# Mutating an antibody Fv against a Halobacteriales transcription regulator

The target is a transcription regulator from Halobacteriales, or possibly one domain of it: MSEERDPDVVFEALCSNHAREILVAAEDEPRSARSLAERCGTSLPTVYRRVNALVEQDLLEEVVRVADDGNHYTLYVSNLETIRLDVERTGFSATVRLKRDIVDRFGAFWRDLGDRPEEVGRTR

The starting binder is an antibody Fv: VH: EVQLVESGGGLVQPGGSLRLSCAASGFTFSDYAMNWVRQAPGKGLEWVGQIRSKAYGGTTHYAESVKGRFTISRDDSKNSLYLQMNSLKTEDTAVYYCARELEYNAGALDYWGQGTTVTVSS VL: DIVMTQTPLSLSVTPGQPASISCKSSQSDEDDWFHHLINWVLQKPGQSPQRLIYEASNRFSGVPDRFSGSGSGTDFTLKISRVEAEDVGVYYCMQGLSPLTFGQGTKLEIK

The two are predicted to dock like this:
Amino acid sequence: MSEERDPDVVFEALCSNHAREILVAAEDEPRSARSLAERCGTSLPTVYRRVNALVEQDLLEEVVRVADDGNHYTLYVSNLETIRLDVERTGFSATVRLKRDIVDRFGAFWRDLGDRPEEVGRTR
Amino acid sequence: EVQLVESGGGLVQPGGSLRLSCAASGFTFSDYAMNWVRQAPGKGLEWVGQIRSKAYGGTTHYAESVKGRFTISRDDSKNSLYLQMNSLKTEDTAVYYCARELEYNAGALDYWGQGTTVTVSS
Amino acid sequence: DIVMTQTPLSLSVTPGQPASISCKSSQSDEDDWFHHLINWVLQKPGQSPQRLIYEASNRFSGVPDRFSGSGSGTDFTLKISRVEAEDVGVYYCMQGLSPLTFGQGTKLEIK
Repeated sequence: MSEERDPDVVFEALCSNHAREILVAAEDEPRSARSLAERCGTSLPTVYRRVNALVEQDLLEEVVRVADDGNHYTLYVSNLETIRLDVERTGFSATVRLKRDIVDRFGAFWRDLGDRPEEVGRTR
Repeated sequence: EVQLVESGGGLVQPGGSLRLSCAASGFTFSDYAMNWVRQAPGKGLEWVGQIRSKAYGGTTHYAESVKGRFTISRDDSKNSLYLQMNSLKTEDTAVYYCARELEYNAGALDYWGQGTTVTVSS
Repeated sequence: DIVMTQTPLSLSVTPGQPASISCKSSQSDEDDWFHHLINWVLQKPGQSPQRLIYEASNRFSGVPDRFSGSGSGTDFTLKISRVEAEDVGVYYCMQGLSPLTFGQGTKLEIK
């Protein structure tokens, strides 16, 4: 599904190499901020700043895992499929296509965590 | 079910050495970062250092007050964490705790041992 | 090193009354990321520290719901809605970036 976005907000969210690396690193499975920091070779503060911005723009999605001890952990998964940028007479326009149905995309991952997630992958 | 048991504390003279151990059980020890935290008599908590899991390179980090004198290590086959303390000073006198760091939340120390007492005195 | 400053350092409360403990950080936080790294622990008399709150506001499993954490930016708060006798001890806030640092502690006593 494609949605029009403010191009300046999209540019700001993606301006750092680490923001783009996070989107790639979280494409194949949900990952914690600690895992993202390791895979991207950056610090936790940098990861949290980038993931907060990416989640605000729906480019990254928060997924809650319930561990065996009953505590809830936040994992991040890429929600971005395509960004289209057009140059127009009034400036840039940006269109974003988002992925859907996280449960369908990561079914094997959810089986390793027990029963299928009820609502997590479909909140968008 | 998670248990951490420190041992190896005792009385030692300034300039001496001591090795602390922490025996872990009830969880997959190799998956967790582990920390040492100390508490001087009548004082608050002070972080000593950490060792990350193998998945995160097994790296160690230390408080400036102990850097170069203390060495943290782990033996995942024995579910054990160690603190080698060299060149001990009277200000190192404290109860030393081992603490497990939550796998997904950096710096969240969720289980603590009972502590072992180190006294550095002439 | 990031300094965590707690107030008050001592608190005496009648059972059933609320309590509130403040924790302020020297770490600037314009992008509101620091709360991800804020935790609270309780040390009861004669015991080792025990877990209470992670990520500023999440109770660990088994922590009574009368405990709540909140805050963002540089300012964080732990509240106890109705203090009970078992809540006595020293409460520490802490931050999870290396080097980990603790607040000075707040001693909670019962009147």

Binder residues carry the prefix H: for the heavy chain or L: for the light chain, and target residues have no prefix. Numbering runs sequentially along each chain. All structures and binding outcomes here are computed, with no laboratory measurement behind them.

The site spans helical residues, including R34, L44, P45, Y48, R49 and N52, strand residues E62 and G70 through Y76, and loop residues S32 and D69. At the start, H:E101 forms a salt bridge with R34, while H:Y56 rests against R34, S35 and E38. L:W33 covers P45, Y48 and R49. Along the strands, H:Y104 lies against Y73 and L75, and L:Y54 hydrogen-bonds to the backbone of H72.

Each trial mutates the best design so far, called the current lead, and is compared with it.

## Trial 1: L:N58→Y

The framework residue L:N58 makes no consistent contact with the target. Replacing it with tyrosine is predicted to improve binding, and the mutant becomes the current lead.

L:Y58 packs against H72 and hydrogen-bonds to R122, and nearby L:Y54 gains contact with N71. Some contacts disappear, including the hydrogen bond from L:H36 to N52. The longer aromatic side chain probably helps by reaching a surface that asparagine cannot.

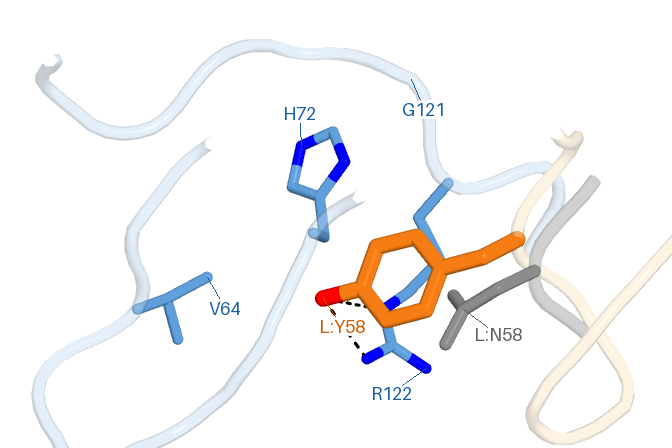
L:N58→Y beside V64, H72, G121 and R122, with the old side chain in gray, the new one in orange and target residues in blue. Throughout, dashed lines are the polar contacts of just the one model drawn; the discussion ignores those that don't recur across predictions.

## Trial 2: L:D31→N

L:D31 in CDR-L1 lies against R49, and asparagine keeps its shape while removing its charge. Predicted affinity is much lower, so the aspartate stays.

The mutant cannot be placed reliably on the target, leaving no new contacts to interpret. Attraction between the aspartate and the positive R49 may matter, even though the current lead shows no salt bridge between them.

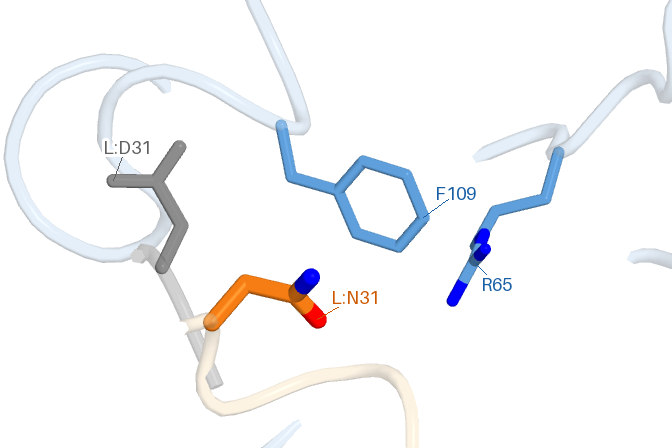
L:D31→N with target residues R65 and F109, the previous binder superimposed on the new pose.

## Trial 3: H:R100→N

In the current lead, H:R100 of CDR-H3 forms a salt bridge with D69. The change to asparagine is computed to be strongly unfavorable and is dropped.

No dependable binding geometry emerges. A short, neutral side chain cannot reproduce the salt bridge, and the arginine may also support the base of the loop.

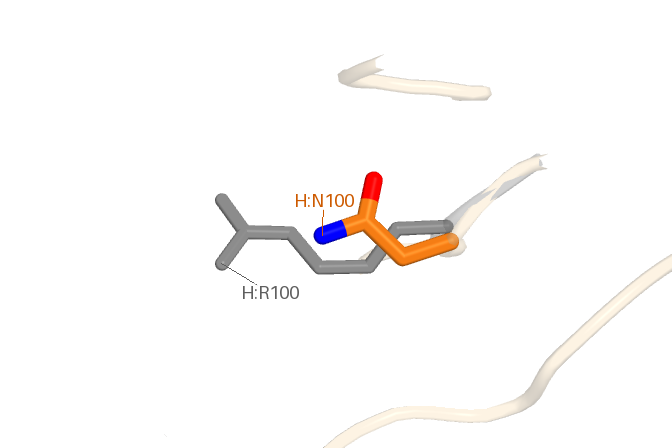
H:R100→N, with the previous binder superimposed on the new pose and no target residue near enough to draw.

## Trial 4: H:G107→P

H:G107, also in CDR-H3, only grazes R34. Proline here is predicted to impair binding severely, and the current lead is unchanged.

The modelled complex is too uncertain to show what happens. Glycine can adopt backbone angles that proline's ring forbids, so a distorted loop is a plausible cause.

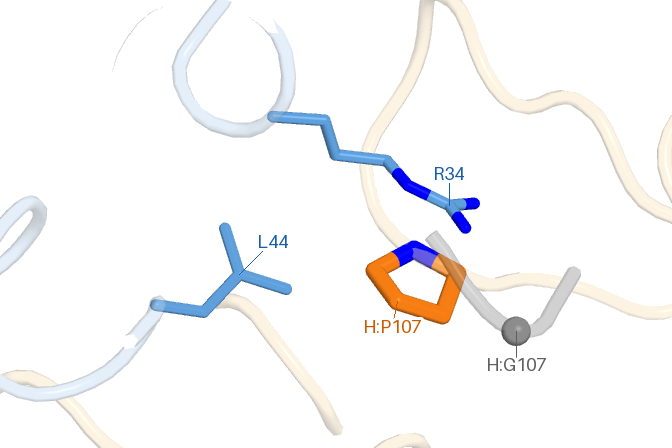
H:G107→P with target residues R34 and L44.

## Trial 5: H:R52→M

H:R52 in CDR-H2 has no stable target contact, although the starting model puts its positive charge near R34. With methionine, predicted affinity is higher, and the mutation is carried forward.

H:M52 makes only glancing contact with R34. The benefit therefore seems to come from relieving repulsion between two arginines while keeping a long, flexible side chain. A residue can matter through its charge without touching the target.

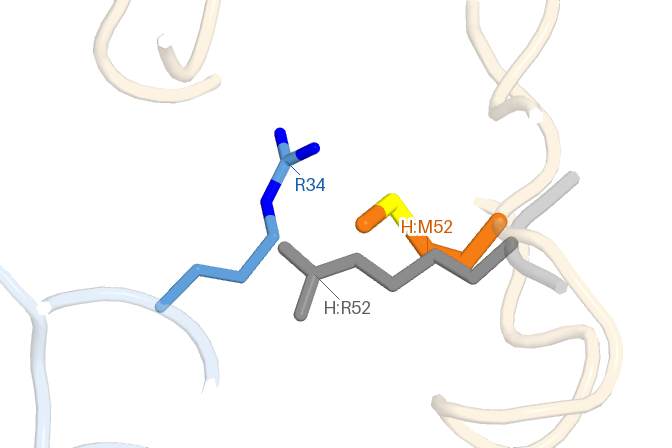
H:R52→M with target residue R34.

## Trial 6: H:L102→W

The backbone of H:L102 in CDR-H3 hydrogen-bonds to R34. Tryptophan at this position is computed to be unfavorable, so leucine remains.

The large ring packs against N71 and Y73, and L:R51 gains a salt bridge with D69. However, the backbones at H:102 and H:103 lose their hydrogen bonds to R34, and H:N105 loses its bond to the H72 backbone. Accommodating the ring probably shifts the loop at a cost the new contacts do not repay.

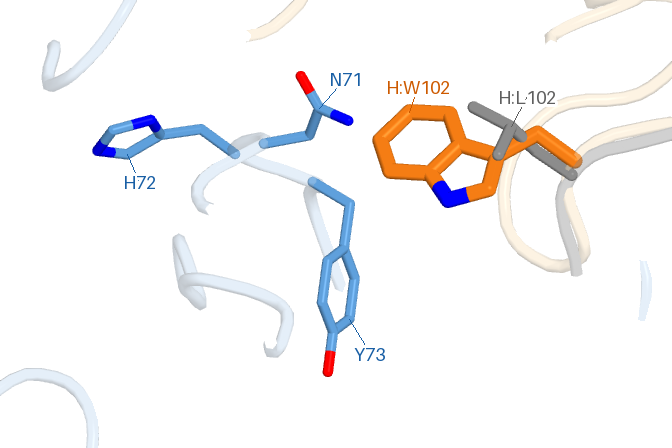
H:L102→W with target residues N71, H72 and Y73.

## Trial 7: H:M52→Y + H:A106→D

H:M52 brushes R34, and H:A106 in CDR-H3 lightly contacts R34 and L44. Together, the mutations are predicted to impair binding greatly, and neither is kept.

The prediction yields no trustworthy pose. A charged aspartate may be poorly suited beside the hydrophobic L44, or tyrosine may crowd R34. The paired change cannot separate these possibilities.

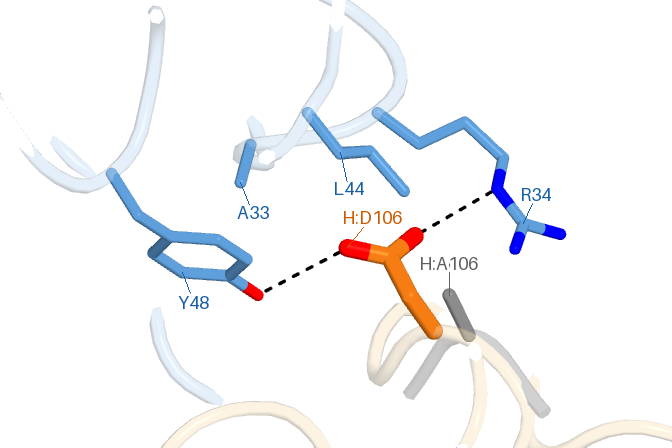
H:A106→D with target residues A33, R34, L44 and Y48.

## Trial 8: H:M52→Y + H:L102→D

Both old residues meet R34, H:M52 through a light touch and H:L102 through a backbone hydrogen bond. Predicted affinity is far lower for this pair, and the current lead stands.

H:Y52 still grazes R34, and H:D102 keeps the backbone bond. H:R100 and L:R51 gain salt bridges with D69, but H:N105 and L:Y58 lose contacts with H72, as does L:Y54 with N71. A looser fit along that strand may contribute. Tyrosine at H:52 is suspect because it appears in this trial and the previous one, but neither tests it alone.

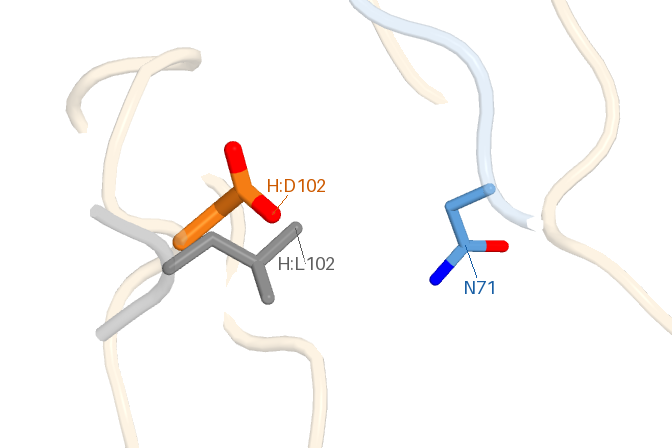
H:L102→D with target residue N71.

## Trial 9: H:L102→S

Here H:L102, with its backbone bond to R34, becomes a small polar serine. The mutation is predicted to impair binding and is set aside.

Serine only skims R34 and Y73, and the backbone bonds from H:102 and H:103 to R34 vanish again. Since both a larger and a smaller residue fare worse, leucine's intermediate size and hydrophobicity may suit the shape of this loop.

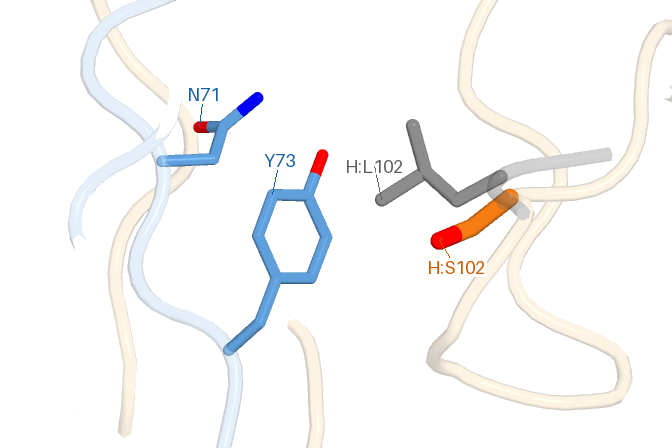
H:L102→S with target residues N71 and Y73.

## Trial 10: L:Y54→Q

L:Y54 in CDR-L2 rests on N71 and H72 and hydrogen-bonds to the H72 backbone. Glutamine leaves predicted affinity about the same, and the current lead keeps tyrosine.

L:Q54 preserves both the hydrogen bond and the packing at H72, suggesting that the ring is dispensable. Other contacts are exchanged: L:D29 gains a salt bridge with R49, for example, while L:D31 stops packing there.

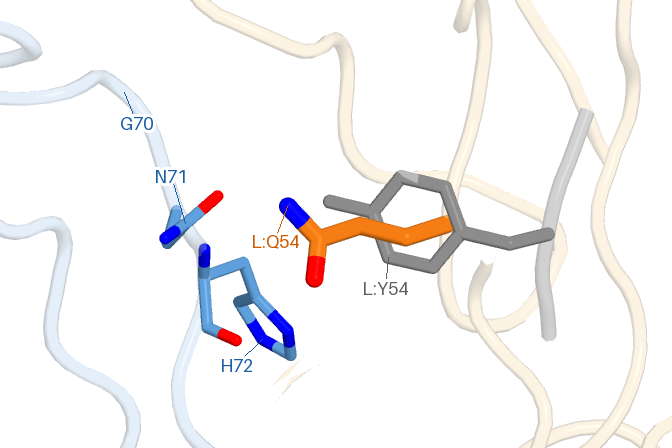
L:Y54→Q with target residues G70, N71 and H72.

## Trial 11: H:R100→Q + H:Y104→L

H:R100 now has no persistent target contact, while H:Y104 in the same loop lies against S32 and Y73. This combination is computed to be highly unfavorable and is discarded.

The binder's position on the target becomes uncertain. Losing the aromatic surface of H:Y104 could be responsible. Yet H:R100 is also the residue replaced in trial 3, and a role in supporting CDR-H3 would fit both results.

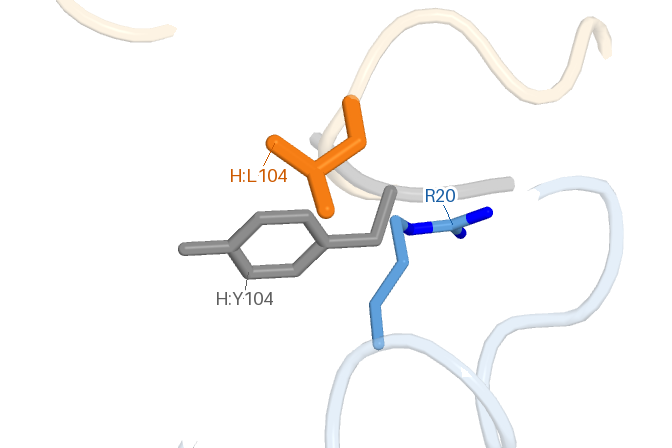
H:Y104→L with target residue R20, the previous binder superimposed on the new pose.

## Trial 12: H:A106→P + L:H36→R

H:A106 makes slight contact with R34 and L44, and the framework residue L:H36 sits against Y48. The pair is computed to be favorable, and both mutations enter the current lead.

H:P106 packs more fully against R34 and L44. L:R36 retains the Y48 contact and adds a salt bridge with E62. Proline may fill space and stiffen the loop, while arginine supplies reach and a complementary charge, but neither can be credited alone.

The backbone bonds from H:L102 and H:E103 to R34 are lost here too, so their loss need not be the whole explanation for trials 6 and 9.

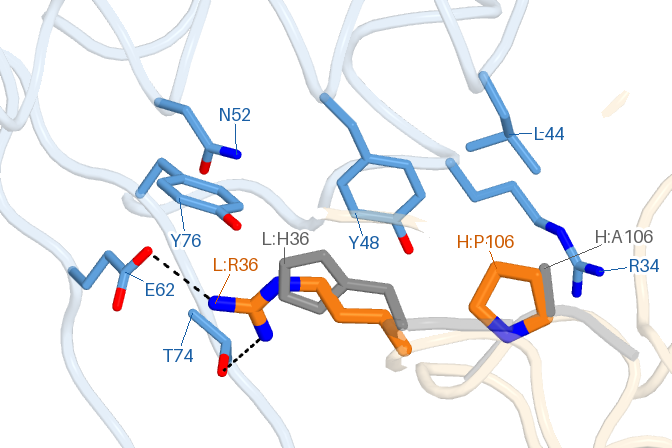
H:A106→P + L:H36→R with target residues including R34, L44, Y48 and E62.

## Trial 13: L:Y58→N

L:Y58 lies against H72, and this mutation restores the original asparagine. Predicted binding is essentially unchanged, so tyrosine stays.

L:N58 again has no regular target contact. The advantage seen in trial 1 may depend on the surrounding design, in which the tyrosine no longer hydrogen-bonds to R122.

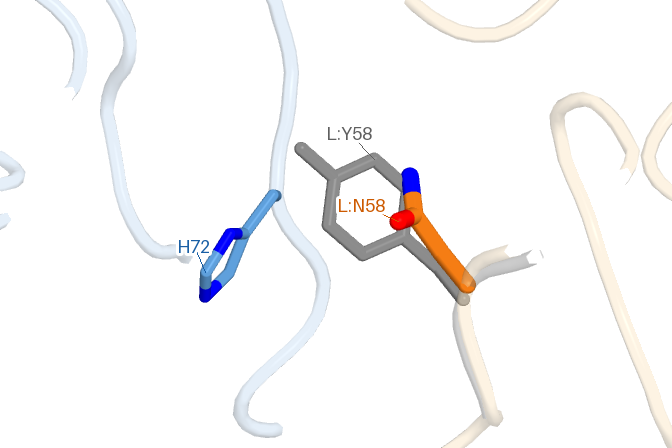
L:Y58→N with target residue H72.

## Trial 14: L:L100→M

L:L100 in CDR-L3 makes no lasting contact with the target. Methionine is computed to be neutral and is not adopted.

The new side chain does not engage the target either. Exchanging similar hydrophobic residues outside the contact surface probably disturbs little.

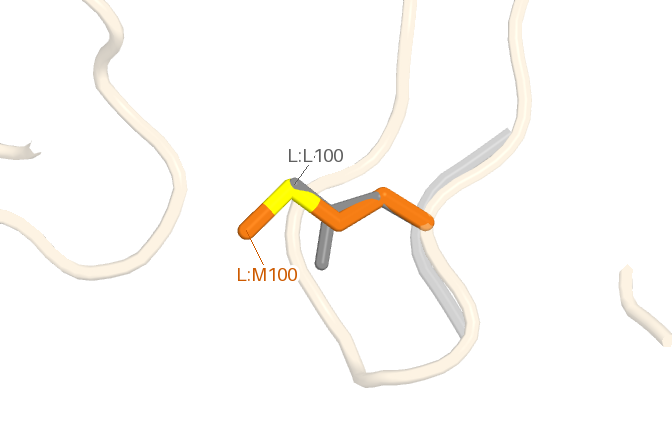
L:L100→M, with no target residue near enough to draw.

## Trial 15: L:S61→N

The framework residue L:S61 just reaches D69 and N71. With asparagine, predicted affinity is about the same, and serine is retained.

L:N61 packs against D69, but this closer contact between polar side chains apparently adds little.

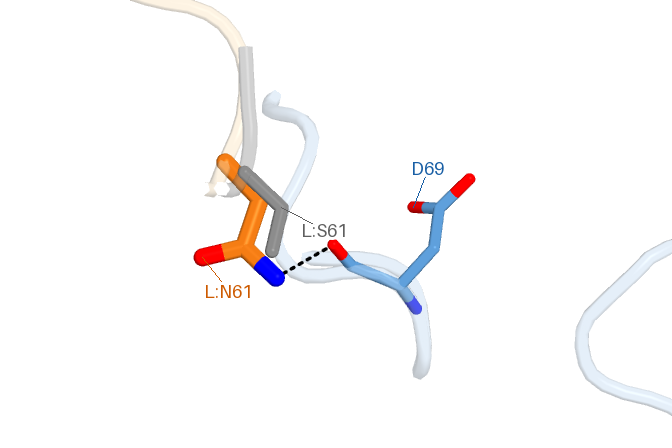
L:S61→N with target residue D69.

## Trial 16: H:Y104→H

H:Y104 covers S32, Y73 and L75 in the current lead. Histidine is predicted to leave binding roughly as it is, and the mutation is not carried forward.

The smaller ring keeps only the packing against Y73. That contact may be the main requirement at this position.

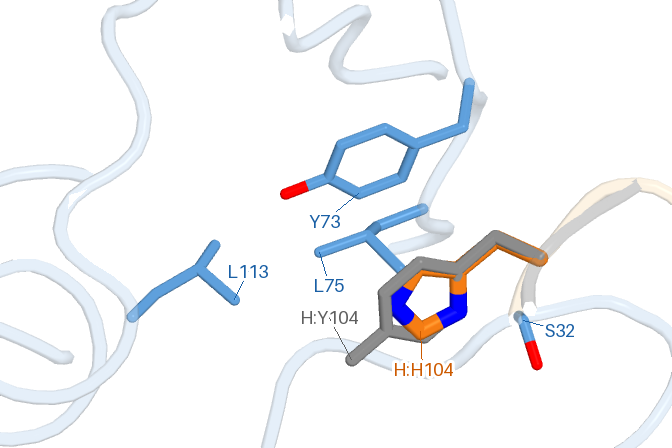
H:Y104→H with target residues S32, Y73, L75 and L113.

## Trial 17: H:E101→W

H:E101 in CDR-H3 forms a salt bridge with R34. Tryptophan makes predicted affinity far lower, so glutamate remains.

No reliable complex is obtained. The mutation removes the charge partner of R34 and inserts a bulky ring, and either could disrupt the interface.

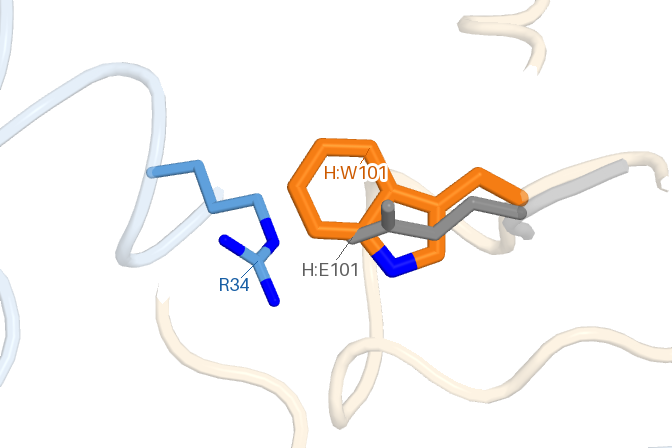
H:E101→W with target residue R34.

## The resulting design

The overall best is the design from trial 12, carrying H:R52→M + H:A106→P + L:H36→R + L:N58→Y. Its predicted binding is much better than that of the starting Fv, and its interface is modelled with confidence.

Its sequence is: VH: EVQLVESGGGLVQPGGSLRLSCAASGFTFSDYAMNWVRQAPGKGLEWVGQIMSKAYGGTTHYAESVKGRFTISRDDSKNSLYLQMNSLKTEDTAVYYCARELEYNPGALDYWGQGTTVTVSS VL: DIVMTQTPLSLSVTPGQPASISCKSSQSDEDDWFHRLINWVLQKPGQSPQRLIYEASYRFSGVPDRFSGSGSGTDFTLKISRVEAEDVGVYYCMQGLSPLTFGQGTKLEIK

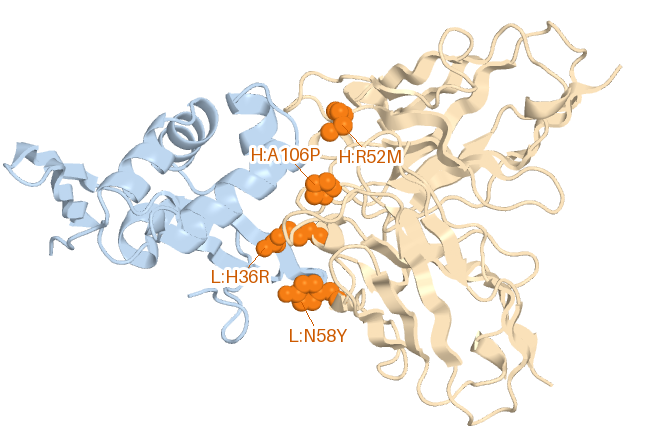
The whole final complex, with the target in pale blue, the binder in pale orange and side chains that differ from the start as orange spheres.

## What this target wants from a binder

Around R34, the predictions favor an acidic partner at H:101 and a neutral, flexible methionine at H:52, with H:Y56 packing alongside. They also favor proline at H:106, against R34 and L44, in combination with arginine at L:36, which reaches E62. L:W33, L:L37 and L:L97 supply hydrophobic cover around P45 and Y48, though these positions are untested. Near R49, aspartate at L:31 is strongly preferred to asparagine.

Along the strands, the models are more tolerant. L:54 accepts tyrosine or glutamine, both of which hydrogen-bond to the H72 backbone, and H:104 accepts tyrosine or histidine against Y73. Tyrosine at L:58 contacts H72 but appears optional in the final design.

The predictions argue against a positive charge at H:52, against removing the acids at H:101 or L:31, and against replacing H:L102 with tryptophan or serine. Tyrosine at H:52 and aspartate at H:102 or H:106 deserve caution, although they appear only in paired mutations. H:R100 and H:G107 are best kept despite their sparse target contacts, probably because they help CDR-H3 hold its shape.